The target is a PASTA domain-containing protein from an unclassified Streptomyces.

Target sequence: MAFMKETADSGKGFSLKDATTLGRYIYPGAADGYVVCFEKEVPDLEAVDLYAVPDKENCPARLGGKAPAPRVPDLNGKQVEQSLVEVLVTGYNPKRVKVVEAGDPNRVIEPKPAAKWRVCAQKPRAGTVFDASDELRLQAAKKCP

Starting antibody Fv, with VH and VL each numbered sequentially: VH: QVQLQESGPGLVAPSQSLSITCTVSGFSLTDSIVNWVRQPPGKGLEWLGMISKKDLKIYNSALKSRLSISKDNSKSQVFLKMNSLHTDDTARYYCARHDLFDLDYWGQGTTVTVSS VL: DIVLTQSPASLSASVGETVTITCRASGNIDGSLAWYQQKQGKSPQLLVYYEDNLADGVPSRFSGSGSGTQYSLKINSLQPDDFGSYYCQHDRRAPPTFGGGTKLEIK

Co-folded model of the target and the binder:
């Protein structure tokens, strides 16, 4: 928090990046939940890249250090809206999260119109070790069979 | 129901300060981020700044020396202050809620005219 | 700061036509791009978030696309209710800046 404030006060832009090898997606609006571990200047943009971990984790000894991978959350029965919050907190890039209609896995549906729909199935399944390169698919319906 | 409503002074003289209050309902300021955006007459949107759930403040780079954002969670209010006004600061001022990705709810805006 | 350049600045089209508005970023924004519609005298409204996701209540004739630094908003089968101004905004780096806008007028 304090370093992000100093960066903003200096007039430099910043981004948040995972300090570990996990490659988690972090957007600037989520800064409150993170602790900055390292920084790198980006002179071409008059900006700073801030390398961080969730505030419940410890910073690695050096940039790109290992950290325990989180597990894919259990989303079955939850609303799509709640599920999206949980997957972003886990570290998935939003572009790798798809919501599909239950019973028609080829039909991608838009998350905001389906915000109140329920997740009926997910892939990868709950408890799978997080991998930033995985696509997460949520099968949703107004009512699950 | 999520709502935001801006209240400001209307007319302000140059070199004075502007204060605008954004009153929110249907959500808690401890759970959401609020942004300020302005739009001069006939022109585009200009992002002014934001205040996070835990009071992190980020400002438009060109305006930061004149801007201050604060909030009172218990009153559900966010405040924008701008010092040293110029006539170029004449604009409609909006507050907007930031969800995970974007500005999903906007107030109706309040017009501030900076004129002698 | 990342600068967003929208084009065209204005355009006219007839009902039923398909139009495309573009937004180019001065640095990679990795799909962290939203589109807003503003009708005259009204507040902006979210249309598309995170490049290609439609906001609640937005008709499927709107679509977003792009990657890296180049993004587009497409409106199929233009309706009278679609005219107004369109703005892109990124949120990849603080500060999250807006594009200059595109005014869409119906012939």

All structures and binding effects described here are computed, not measured.

## Variant 1

For this binder, VH F101->S + VH D104->E is predicted to hinder binding. VH E104 forms a salt bridge with target K112, but serine gives up the phenylalanine's packing against target L88 and P94. The new charge pair apparently cannot repay that hydrophobic loss. The starting design remains the reference, the best design so far.

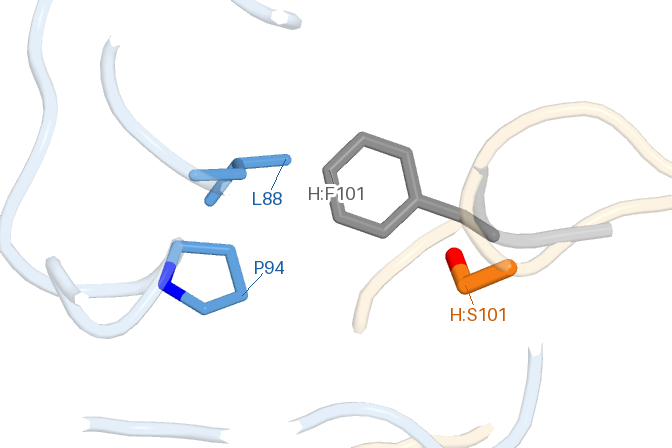
VH F101->S beside target L88 and P94, with the old side chain gray, the new one orange and target residues blue. Only one of the repeated predictions is pictured each time, with dashes for its possible hydrogen bonds; the text goes by what most predictions agree on, which may be fewer bonds.

## Variant 2

With VH K54->D + VH I58->L + VL R93->F, computed binding is far weaker than that of the reference. No reliable bound structure emerges, so the new contacts are unknown. Charge repulsion is one plausible cause, since VH K54 lies against target D32 and pairs with target D55.

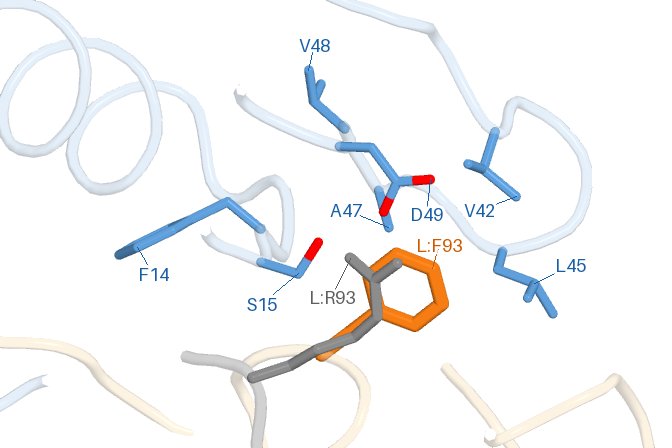
VL R93->F with target F14, S15, L45 and D49.

## Variant 3

The VL R93->Y + VL A94->F variant is a better predicted binder than the reference, and replaces it. VL Y93 trades a salt bridge with target D49 for a hydrogen bond, adds packing against target A47 and removes a positive charge near target K17. VL F94 keeps the backbone hydrogen bond to target F14 and reaches target P28. Aromatic rings seem to suit this largely nonpolar patch, though their contributions cannot be separated.

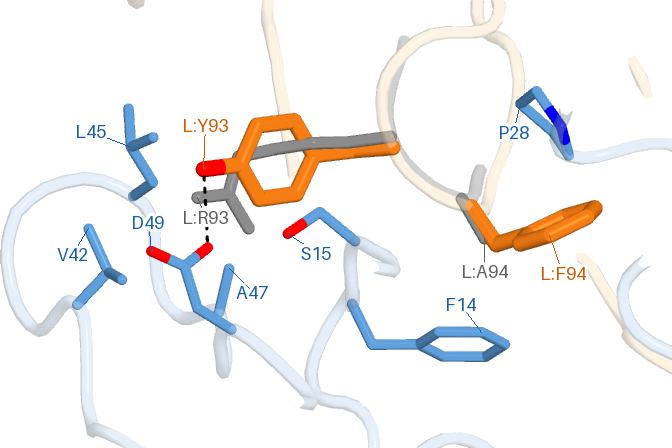
VL R93->Y + VL A94->F with target F14, P28, A47 and D49.

## Variant 4

The binder with VH I58->L + VL S32->T is expected to roughly match the reference. Leucine retains contact with target F14 but leaves target A8, which VL F94 picks up. Threonine, like serine, only grazes target Y25. These small shifts appear to balance, and neither substitution is kept.

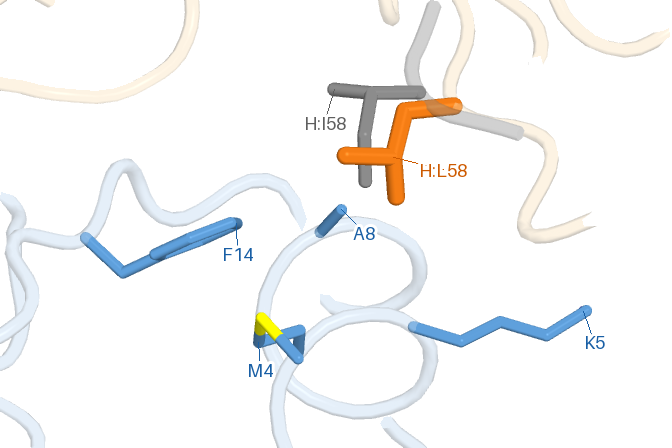
VH I58->L with target M4, K5, A8 and F14.

## Variant 5

For this binder, VH F101->Y + VL Y93->W is modelled as about neutral for binding, so the reference stands. Both new rings preserve the old packing. Tryptophan loses the hydrogen bond to target D49, suggesting that a large ring at VL 93 can do without it.

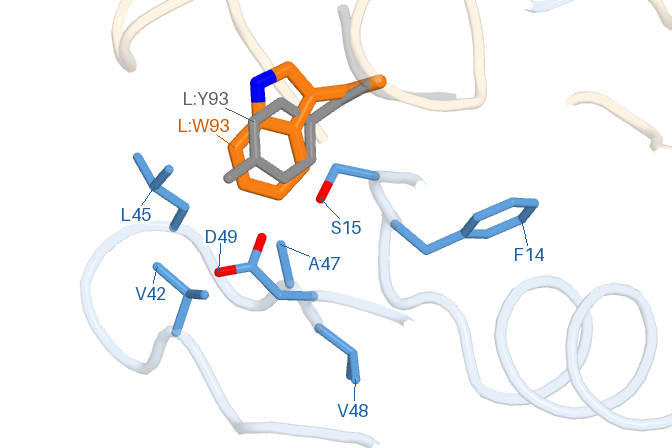
VL Y93->W with target F14, S15, L45, A47 and D49.

## Variant 6

With VH K54->G + VL Y93->F, predicted binding is weaker than that of the reference. Glycine keeps the backbone hydrogen bond to target D32 but has no side chain to rest against it. Phenylalanine loses target L45, A47 and D49. Thinner contact at either site could account for the decline.

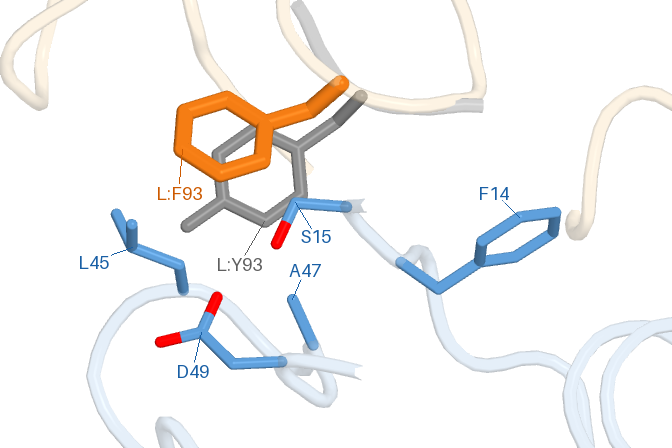
VL Y93->F with target F14, S15, L45, A47 and D49.

## Variant 7

The VH I58->V + VL S32->V variant is a worse predicted binder than the reference. VH I58 lies against target A8 and F14, whereas the shorter valine only brushes A8. VL 32 remains at the fringe of target Y25, so lost reach at VH 58 is the likelier explanation.

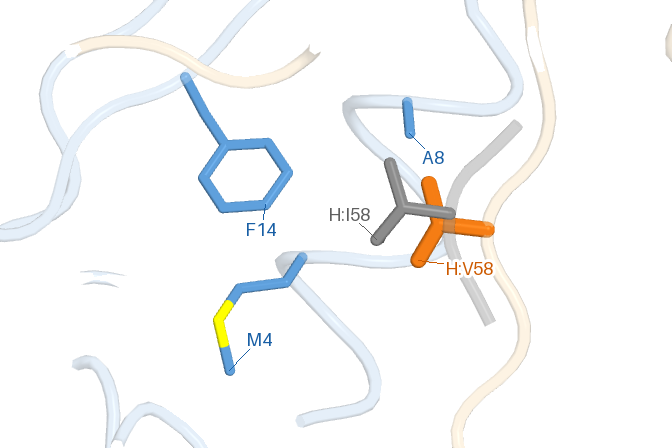
VH I58->V with target M4, A8 and F14.

## Variant 8

The binder with VL Y50->L + VL F94->W roughly matches the reference in computed binding and is not retained. Leucine still meets target P94 and exchanges packing against target K95 for a backbone hydrogen bond. Tryptophan adds target G29, a gain possibly offset by VH L100 no longer packing against target Y27.

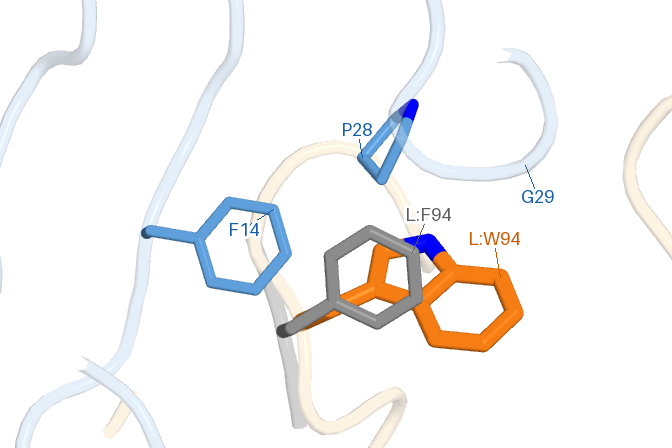
VL F94->W with target F14, P28 and G29.

## Variant 9

For this binder, VH H98->K + VH D99->S + VL R92->K is predicted to help binding, and all three enter the reference. VH 99 exchanges a salt bridge with target K112 for a backbone hydrogen bond to target Y27, which VH K98 now grazes. VL 92 loses its hydrogen bond to the target L16 backbone. Elsewhere, VH R97 pairs with target E81 and VL D56 reaches target K112, so the benefit may come from the loops settling differently.

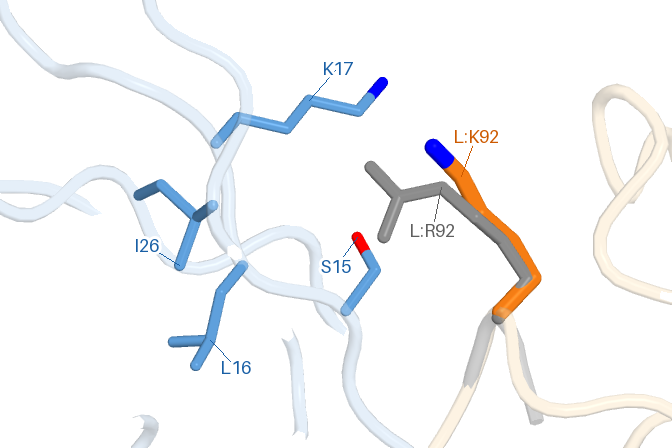
VL R92->K with target S15, L16, K17 and I26.

## Variant 10

With VH K54->D + VL Y93->F + VL F94->A, modelled binding is far weaker than that of the reference. Aspartate forfeits the salt bridge to target D55 and sets a negative charge beside target D32, where neighbouring VH contacts also fall away. VL 93 loses its hydrogen bond to target D49, and alanine cannot reach target P28 or A31. Repulsion and lost packing probably compound each other.

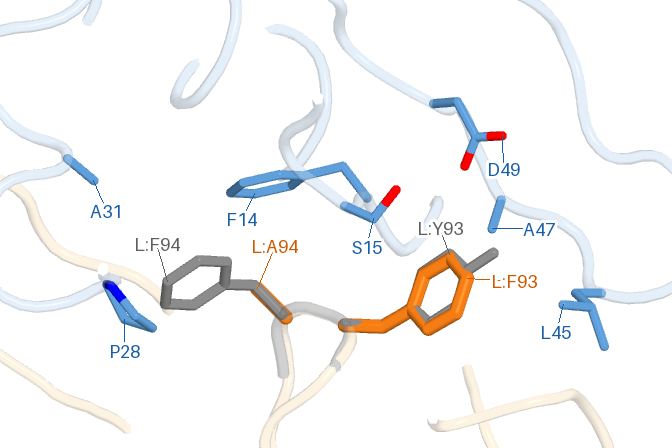
VL Y93->F + VL F94->A with target F14, P28, A31 and D49.

## Variant 11

The VL Y50->E + VL D52->S variant is predicted to be about as good a binder as the reference, which stays. A backbone hydrogen bond and a salt bridge to target K95 disappear, and contact with target P94 fades. This region seems tolerant, perhaps because VL E51 can still pair with target K95.

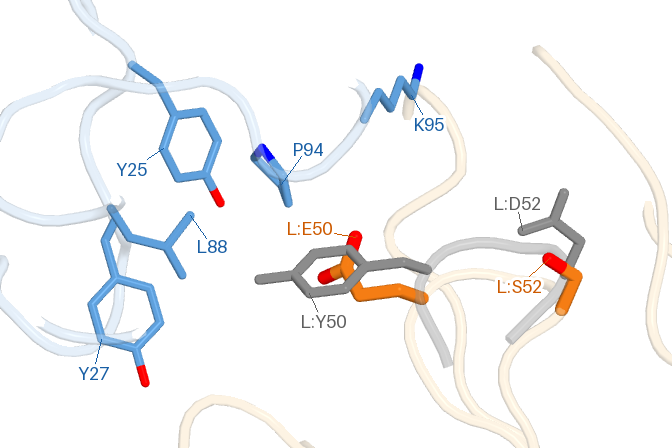
VL Y50->E + VL D52->S with target P94 and K95.

## Variant 12

The binder with VH F101->H + VL Y93->V is expected to underperform the reference by a wide margin. In the current reference, VH F101 sits among target E81, L84, P111, K112 and A115, and the more polar histidine holds none of them steadily. Valine loses target L45 and D49, and the salt bridge from VH R97 to target E81 also breaks. Both sites may contribute.

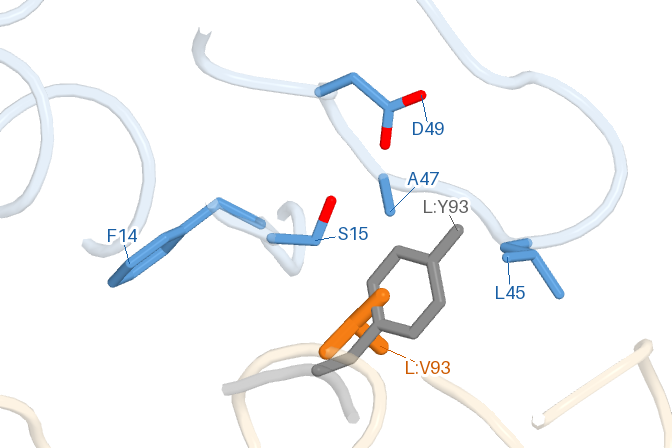
VL Y93->V with target F14, S15, L45, A47 and D49.

## Variant 13

For this binder, VH L100->P + VL D91->S helps predicted binding, and the pair joins the reference. Proline gives up target Y27 and E81, keeps target L84 and adds target V85, while serine draws back from target P28. The contacts alone do not explain the gain. Proline may stiffen the loop, or serine may avoid burying a charge.

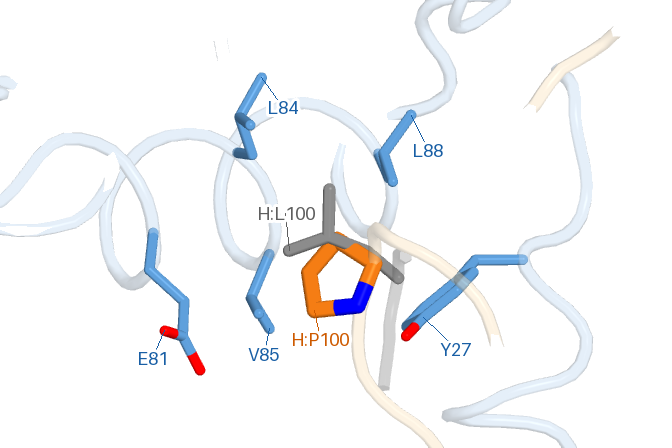
VH L100->P with target Y27, E81, L84 and V85.

## Variant 14

With VH F101->Y + VL S91->H, computed binding is weaker than that of the reference. The contacts offer no reason: tyrosine keeps the phenylalanine's partners, and VL 91 still only skims target P28. VH Y101 appeared tolerated in variant 5, but there it faced target L88 and P94 and accompanied a different substitution.

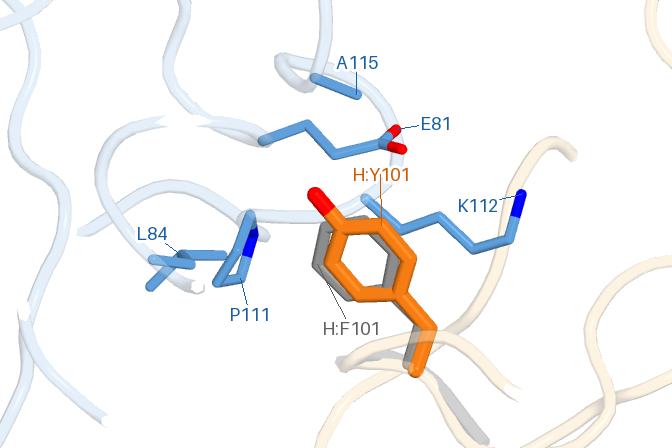
VH F101->Y with target E81, L84, P111, K112 and A115.

## Variant 15

The VH K53->S + VL Y93->L + VL F94->A variant is a worse predicted binder than the reference. Serine loses the backbone hydrogen bond to target D32. Leucine touches only target G13 and S15, leaving target F14, L45, A47 and D49, and alanine drops target P28 and A31. The result is consistent with a preference for rings at VL 93 and 94.

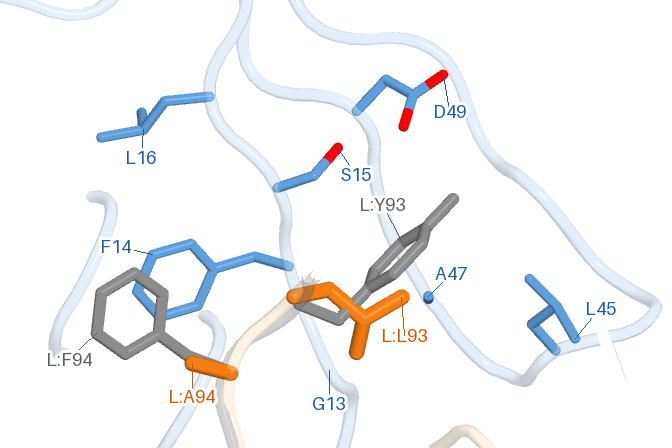
VL Y93->L + VL F94->A with target G13, F14, S15, L45 and D49.

## Variant 16

The binder with VH S52->N + VH R97->M + VL E51->I is predicted to fall far short of the reference. Asparagine bonds to the target G29 backbone instead of target D32, and VH K53 and K54 lose their backbone hydrogen bonds to that aspartate. The other substitutions remove salt bridges to target E81 and K95. The combined polar losses probably explain the drop.

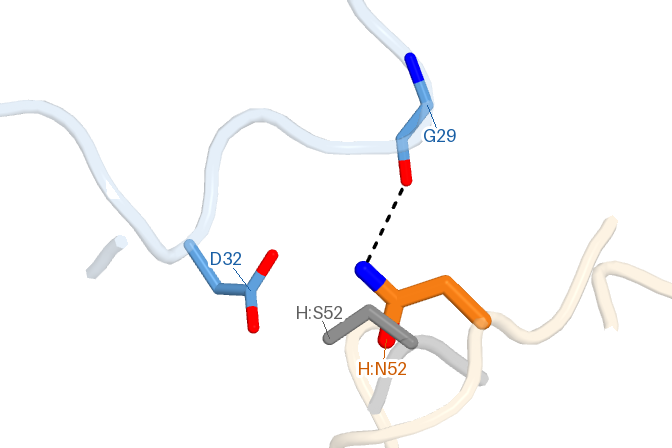
VH S52->N with target G29 and D32.

## The resulting design

Variant 13 is the best overall, with a confidently modelled interface and far better predicted binding than the start. It carries VH H98->K + D99->S + L100->P and VL D91->S + R92->K + R93->Y + A94->F.

Final sequence: VH: QVQLQESGPGLVAPSQSLSITCTVSGFSLTDSIVNWVRQPPGKGLEWLGMISKKDLKIYNSALKSRLSISKDNSKSQVFLKMNSLHTDDTARYYCARKSPFDLDYWGQGTTVTVSS VL: DIVLTQSPASLSASVGETVTITCRASGNIDGSLAWYQQKQGKSPQLLVYYEDNLADGVPSRFSGSGSGTQYSLKINSLQPDDFGSYYCQHSKYFPPTFGGGTKLEIK

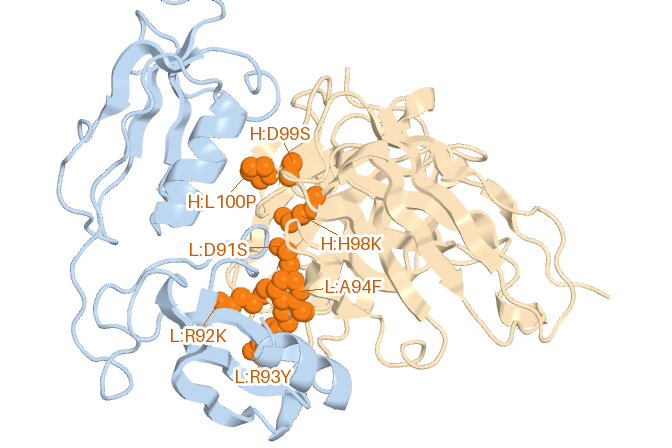
The whole final complex, with the target pale blue, the binder pale orange and side chains that differ from the start as orange spheres.

## What the target favors

Because substitutions come in groups, each positional preference is an inference. The predictions favor large aromatics at VL 93 and 94, covering target F14, P28, L45 and A47. Tyrosine followed by phenylalanine serves well, and tryptophan appears tolerated at either position. VH 58 suits isoleucine or leucine, long enough to reach target F14. Around target L84, the favored pair is VH P100 and F101, supported by VH S99 bonding to target Y27 and VH R97 pairing with target E81.

At the acidic patch of target D32 and D55, the predictions favor a small hydrogen-bonding serine at VH 52 and lysines at VH 53 and 54. VL 50 and 52 seem more permissive. The changes to avoid, on these predictions, are negative charge at VH 54, small or aliphatic residues at VL 93 and 94, serine or histidine at VH 101, and disruption of the hydrogen bonds around target D32.